Fitting a nanobody to a strand, a helix and their loops

How does a binder grip a surface where positive and negative charges sit among greasy side chains and exposed backbone? Polar groups give up water when they are covered, and generally need new partners in return. That is the problem at this site on a molybdopterin dinucleotide-binding domain-containing protein from Streptomycetaceae. All structures and binding effects here are predictions, and none has been measured.

The target is: MPAGYKHFFKLDSAKKVSGNTVVRVTPQTCKVNTENDEDVVYTPSGAARSLGFASGASVKVLRDTTTVKVAPKWLVNHELTNTPYFHYRVNGQNQITAMQEIYHP

The starting nanobody is: EVQLVESGGGLVQTGGSLRLSCTASGSISTFTEIGWYRQVPGTQYELVAGIDKYGSIFYEDSVKGRFTISRDNAKNTLYLQMNSLKPEDTGMYYCAGWNKAPLKASWGQGTQVTVSS

This is the structural model for those sequences.
């Protein structure tokens, strides 16, 4: 699990709505697999929901072991890893201010 | 393993143009995505422009209309035409290709672009 982050979601989809990027996400709980200390398990913790982005939001995705910054609109119709989990933060208006992809085999 | 080598960087004045080239040791058409990234030292790599395996093209907002990504699959070469350059375009520019299966990225060594006032 990434240090300093406590909020996770699985990215279900991204689309353009009136010129803005909107993501559909399923909130997750992150736990270390106690049967294999090397694995991390993500389990849905709430209903899927749609979120928009705050101005200047940071989106970081994995390219192998390298984290790269992309604009939120890049997520539309783009394939990521097999299971695209992110840690994220939102502002008081429930808009994403940061999301960073987490390596998960 | 596809190796990528960038060229075409240099020093140019504001409003000028540069054309970057990225020559691959193998086919670039098999990447899930290949594109240009830039970095100011000490900061995160930022995707500037990319082409996916279906031919869909992405541009970062600040470069859209000024930069044009293209490729020549027969020459295994990716290009970035950079017009109307601004000082904020200054950075090290990298060509990188990424595959989803197997999960792997190939990165070039970078070419410096410096835009003076």
């Amino acid at each position: 699990m990434p240090a300093g982050y406590k909020h996770f979601f699985k990215l279900d989809s991204a689309k353009k709505v009136s010129g803005n990027t909107v993501v559909r996400v399923t909130p997750q709980t992150c736990k270390v697999n106690t049967e294999n200390d090397e694995d991390v398990v993500y389990t849905p913790s709430g209903a899927a929901r749609s979120l928009g982005f705050a101005s200047g939001a940071s989106v970081k995705v994995l390219r192998d072991t390298t984290t790269v910054k992309v604009a939120p609109k890049w997520l539309v119709n783009h394939e990521l890893t097999n299971t695209p989990y992110f840690h994220y933060r939102v502002n008081g208006q429930n808009q994403i201010t940061a999301m960073q992809e987490i390596y998960h085999p | 393993e596809v190796q990528l080598v960038e060229s075409g960087g240099g020093l140019v004045q504001t409003g000028g143009s540069l054309r970057l080239s990225c020559t691959a040791s193998g086919s670039i058409s098999t990447f899930t995505e290949i594109g240009w990234y830039r970095q100011v030292p000490g900061t995160q790599y930022e995707l500037v422009a990319g082409i996916d395996k279906y031919g869909s093209i992405f541009y970062e907002d600040s470069v859209k209309g000024r930069f044009t990504i293209s490729r020549d699959n027969a020459k295994n070469t990716l290009y970035l035409q950079m017009n109307s350059l601004k000082p904020e375009d200054t950075g090290m520019y990298y060509c990188a290709g990424w595959n989803k299966a197997p999960l792997k990225a190939s990165w070039g060594q970078g070419t410096q672009v410096t835009v003076s006032s």

Numbering runs sequentially along each chain and follows no antibody scheme. At the start, the nanobody's framework residues Tyr45 and Leu47 hydrogen-bond, backbone to backbone, with target Lys69. From its binding loops, the CDRs, Glu33 forms a salt bridge with target Arg63 and Phe58 rests against a short target helix. Each mutant is built on the running best and compared with it.

The mutant F58L with A105I is predicted to bind much more weakly. Phe58 in CDR2 lies against target Ala71, Lys73 and Trp74, while Ala105 in CDR3 grazes target Arg63 and Asp64. The mutant has no reliable modelled position. Leucine may be a poor substitute for a flat ring, though either substitution could be responsible.

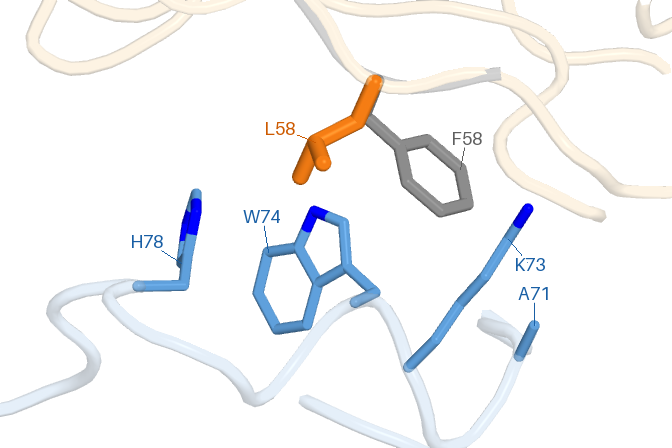
F58L is overlaid on the earlier pose near target Ala71, Lys73 and Trp74, with the old side chain gray, the new one orange and target residues blue. Throughout, dashed lines are the polar contacts of just the one model drawn; a bond that most other predictions lack is treated as absent in the text.

E33W with Y59D is predicted to be very harmful. Glu33 in CDR1 pairs with target Arg63 and hydrogen-bonds to target His78, whereas Tyr59 in CDR2 only brushes target Lys73. No dependable complex emerges. Losing the charge pair is a plausible cause, but the new aspartate may contribute.

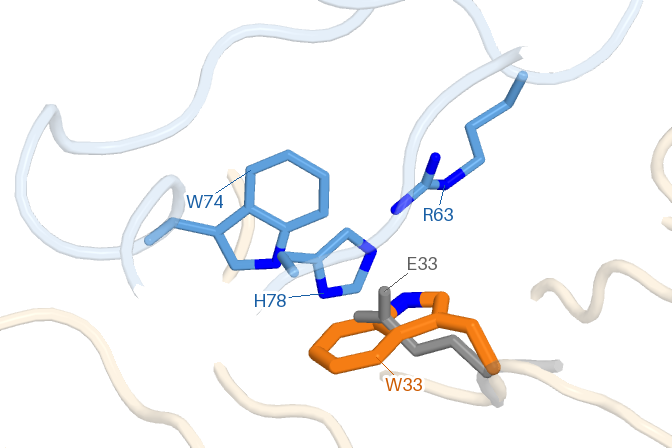
E33W is overlaid on the earlier pose beside target Arg63, Trp74 and His78.

With F58Y and P102T, the nanobody is predicted to bind more tightly, and this becomes the running best. Tyr58 packs against target Lys73, Trp74 and His78 and adds a hydrogen bond to the backbone of target Ala71. Position 102 in CDR3 makes no lasting contact before or after, so the new hydroxyl is the likelier explanation. Elsewhere, binder Lys100 gains a hydrogen bond to the backbone of target Leu80, and binder Ala105 one to target Asp64.

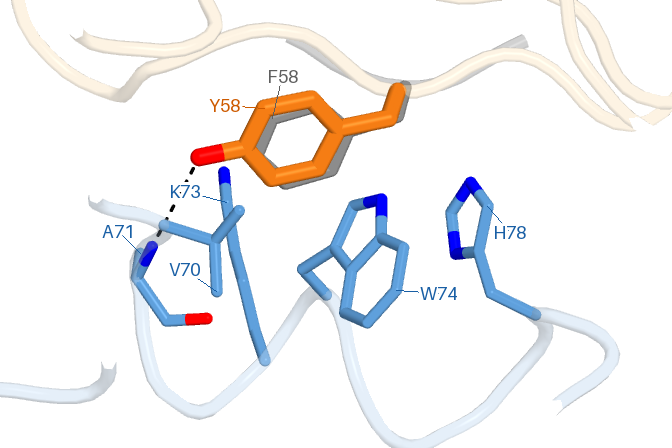
F58Y is shown with target Ala71, Lys73, Trp74 and His78.

Combining Y54F and W98E gives much weaker predicted binding. Position 54 in CDR2 stays at the fringe. In CDR3, Glu98 replaces tryptophan's packing against target Arg63 with a salt bridge, while binder Lys100 loses its hold on target Glu79, Leu80 and Thr81. The new charge pair apparently cannot make up for what is lost.

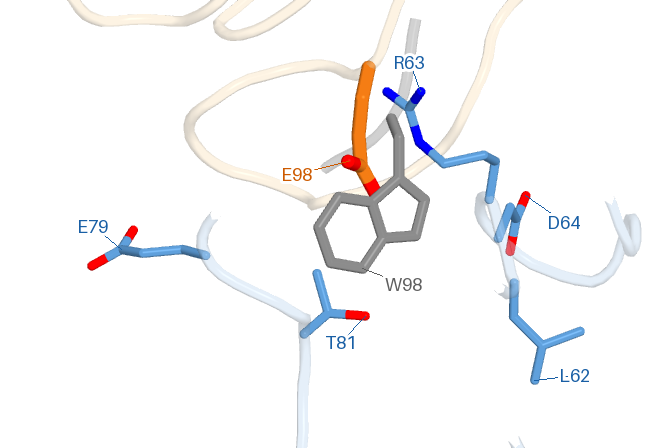
W98E is shown among target Arg63, Asp64, Glu79 and Thr81.

D52N with Y58W is predicted to be harmless but no improvement, so the running best stands. Position 52 in CDR2 loses a faint contact with target Asn77. Trp58 gives up the hydrogen bond to target Ala71 but still covers target Trp74 and His78. Its larger ring, or new CDR3 packing on target Glu79 and Thr81, may compensate.

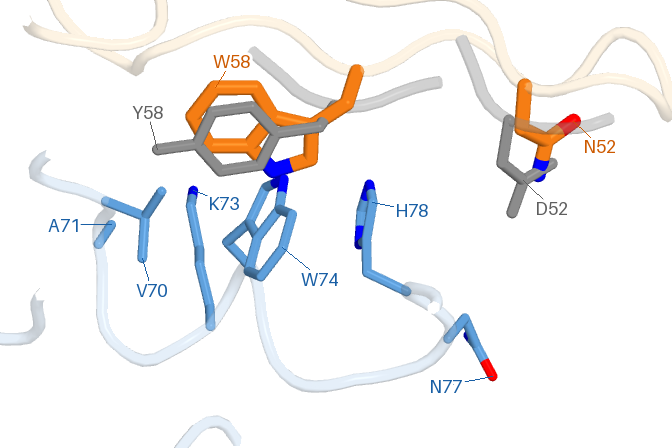
Y58W and D52N are shown near target Ala71, Trp74, Asn77 and His78.

The pair E33W and K100R is predicted to bind far more weakly. It replaces binder Glu33, which pairs with target Arg63, and CDR3's Lys100, which pairs with target Glu79. The mutant cannot be placed with confidence. Because arginine preserves the positive charge, suspicion falls mainly on the bulky, neutral tryptophan.

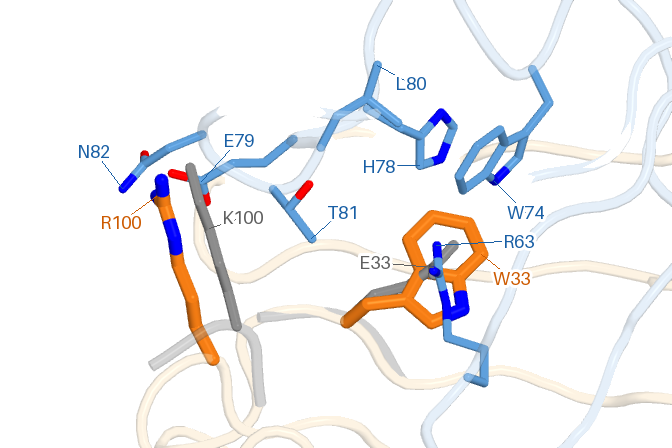
K100R and E33W are overlaid on the earlier pose near target Arg63, His78, Glu79 and Leu80.

For S56L with K100Y, the prediction is much weaker binding. Position 56 in CDR2 skims target Asn77 either way. Tyr100 still lies against target Glu79 and Thr81, but lacks lysine's salt bridge and its hydrogen bond to the target backbone, and the nanobody shifts. Packing alone seems insufficient at this target loop.

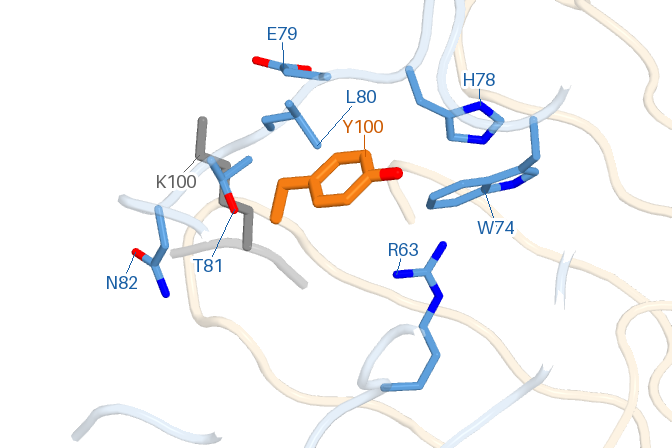
K100Y is shown beside target Glu79, Leu80 and Thr81.

W98E with K104Y is predicted to be strongly harmful. In the running best, binder Trp98 leans on target Arg63, and Lys104 in CDR3 hardly reaches target Asp64. The new contacts are too uncertain to read, but a second setback involving Glu98 suggests that the tryptophan matters.

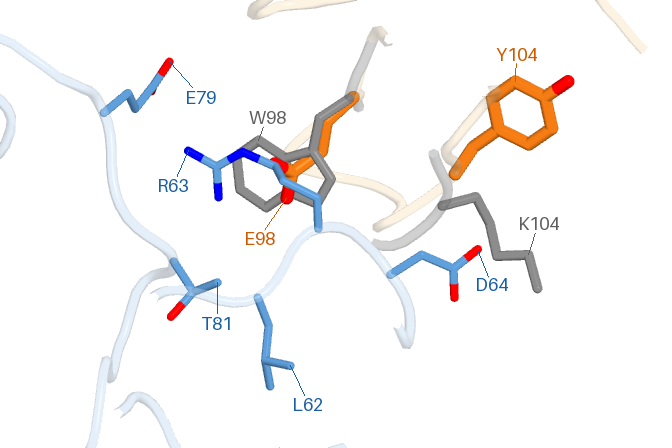
W98E and K104Y are overlaid on the earlier pose near target Arg63, Asp64 and Glu79.

T30S with D52S is predicted to be helpful, and both substitutions are carried forward. Position 30 in CDR1 has no steady contact in either form, Ser52 drops aspartate's marginal contact with target Asn77, and binder Gln44 stops packing against target Thr67. The contacts do not explain this gain.

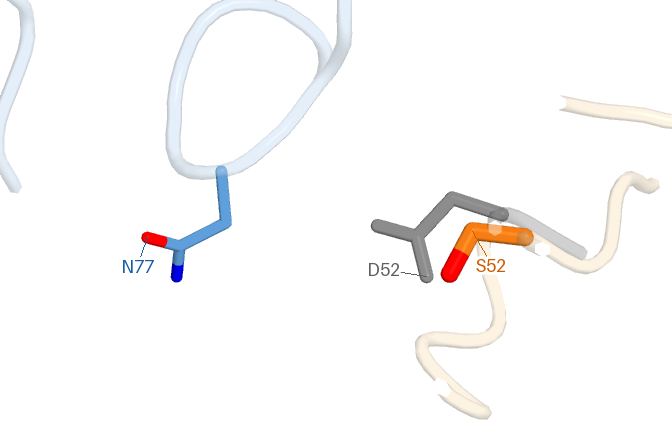
D52S is shown with target Asn77.

The mutant T32N with Y58F is predicted to bind more weakly. In CDR1, Asn32 hydrogen-bonds to target Glu79 where threonine packed against it, and binder Lys100 loses its salt bridge to that glutamate. Phe58 stays against target Lys73 and Trp74 but has no hydroxyl to offer target Ala71. Either loss could account for the decline.

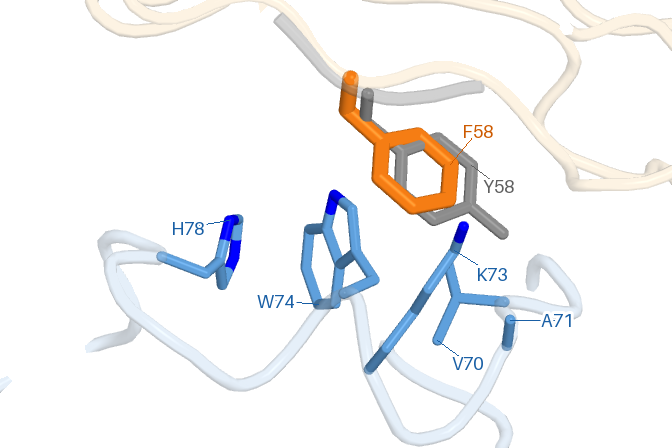
Y58F is shown beside target Ala71, Lys73 and Trp74.

Together, E33D and L103D are predicted to tighten binding, giving a new running best. The shorter Asp33 keeps the salt bridge to target Arg63, though it no longer packs against target His78. Asp103 in CDR3 remains peripheral, as the leucine was, and may suit a position near water. Binder Glu46 also gains a salt bridge to target Lys69. Neither substitution can be credited alone.

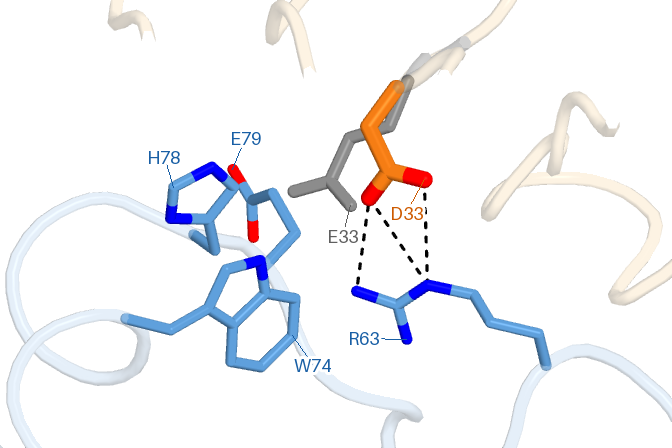
E33D is shown with target Arg63, Trp74, His78 and Glu79.

S52T with A105H is predicted to bind more tightly and takes over as the running best. Thr52 packs against target His78, which serine only grazed. Where Ala105 engaged target Asp64, His105 lies against both that residue and target Arg63, and hydrogen-bonds to the Asp64 backbone. The larger side chains may fill spare room, outweighing losses that include the salt bridge from binder Glu46.

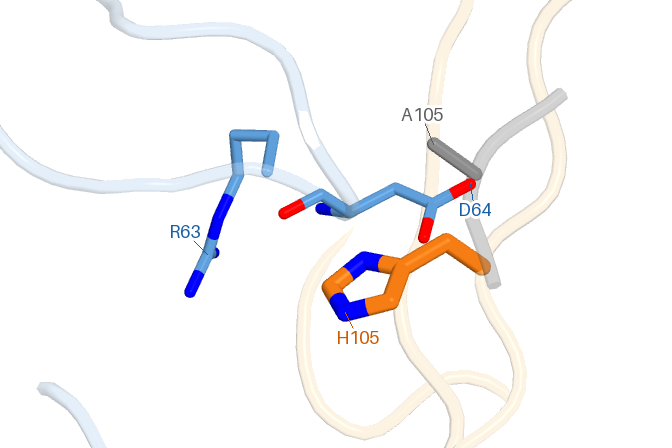
A105H is shown beside target Arg63 and Asp64.

Y58F with H105S is predicted to be harmful. Phe58 still packs along the target helix but loses the hydrogen bond to target Ala71. Ser105 hydrogen-bonds with target Arg63 and Asp64, yet no longer packs against the latter. Both mutants that restore Phe58 fall back, which supports a role for the hydroxyl without isolating it.

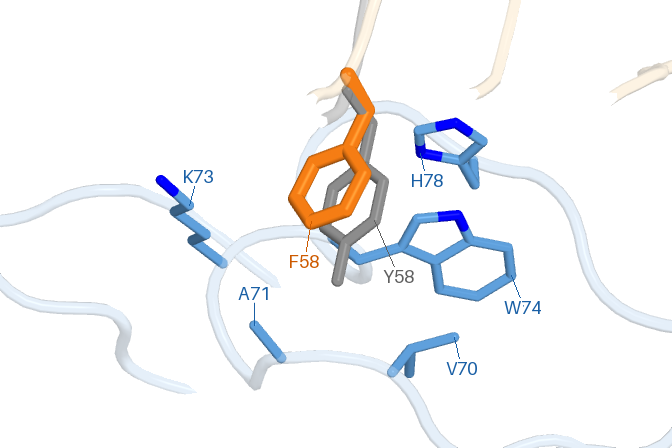
Y58F is shown among target Ala71, Lys73, Trp74 and His78.

With Y58S and W98N, predicted binding is far weaker. Binder Tyr58 covers the target helix, and binder Trp98 by now rests on target Glu79 and Thr81. With small polar groups in their places, no convincing arrangement is found, probably because so much packing surface is gone.

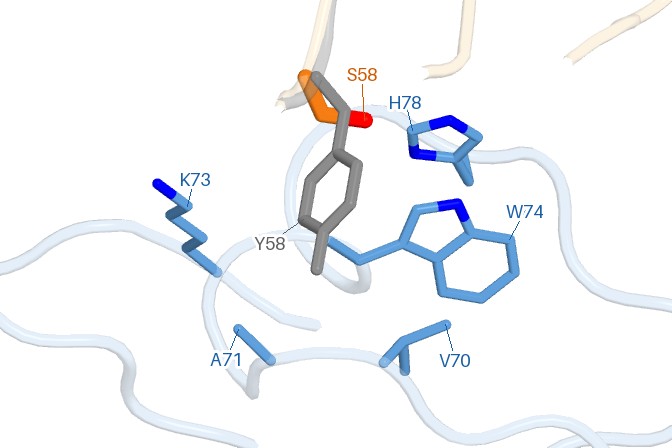
Y58S is overlaid on the earlier pose near target Ala71, Lys73 and Trp74.

D33N with Y54E is predicted to be very harmful. Binder Asp33 pairs with target Arg63, and binder Tyr54 sits just within reach of target Glu79. The mutant's placement is uncertain. Asparagine keeps aspartate's shape without its charge, which points to the salt bridge, although Glu54 might also be repelled by the target glutamate.

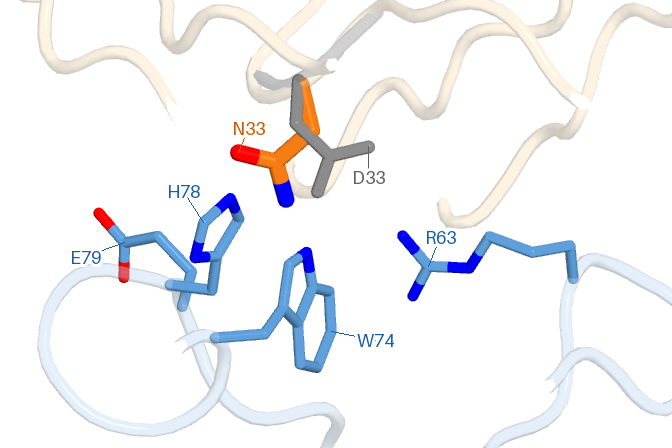
D33N is overlaid on the earlier pose beside target Arg63, His78 and Glu79.

The mutant Y58S with Y59F is predicted to bind much more weakly. Ser58 only skims the helix that tyrosine covered, and position 59 loses its backbone hydrogen bond to target Lys73. The salt bridge from binder Asp61 to that lysine goes too. Since phenylalanine has the same backbone as tyrosine, the missing ring at 58 is the likelier cause.

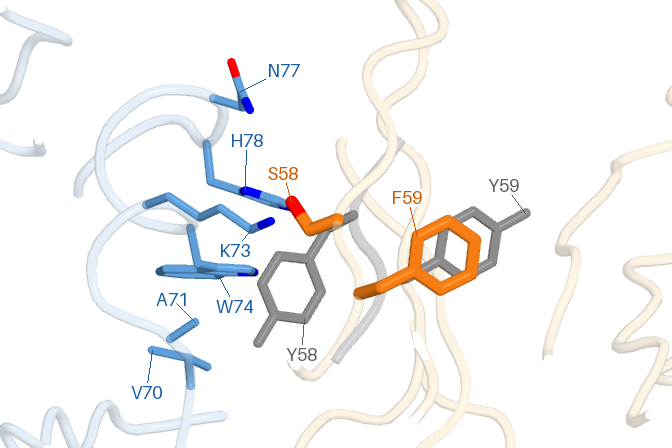
Y58S and Y59F are shown with target Lys73, Trp74, Asn77 and His78.

The overall best design carries T30S, E33D, D52T, F58Y, P102T, L103D and A105H. It is predicted to bind much more tightly than the start, and its interface is modelled with confidence.

Its sequence is: EVQLVESGGGLVQTGGSLRLSCTASGSISSFTDIGWYRQVPGTQYELVAGITKYGSIYYEDSVKGRFTISRDNAKNTLYLQMNSLKPEDTGMYYCAGWNKATDKHSWGQGTQVTVSS

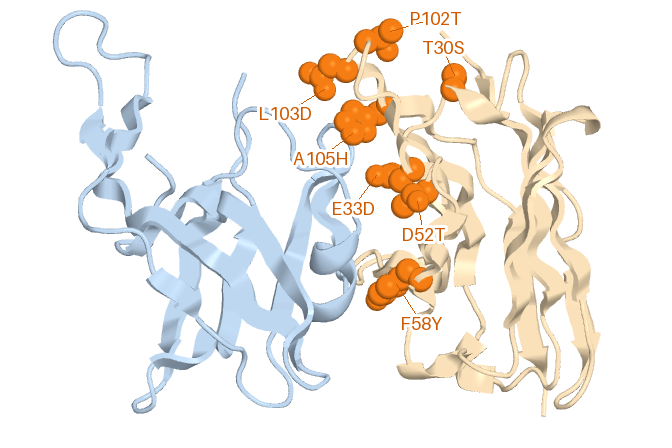
The final complex is shown with the target pale blue, the binder pale orange and the side chains that differ from the start as orange spheres.

The predictions favor a binder that answers the target's charges and covers its helix. That means an acid at binder position 33 facing target Arg63, and lysine at 100 to reach target Glu79 and the backbone of target Leu80. Binder position 58 calls for an aromatic ring against target Trp74, preferably tyrosine, which also hydrogen-bonds to the backbone of target Ala71. Tryptophan is favored at binder position 98, while Thr52 and His105, tested as a pair, add packing against target His78 and Arg63.

The framework supplies much of the remaining modelled interface, with Tyr37, Gln44, Tyr45, Leu47 and Trp107 along the target strands and Asp61 paired with target Lys73, though none of these is varied. Because substitutions always come in pairs, the advice for single positions is an inference. On the binder, the predictions argue against neutral residues at 33, non-aromatic ones at 58, smaller polar ones at 98, and trading the charge at 100 for a ring.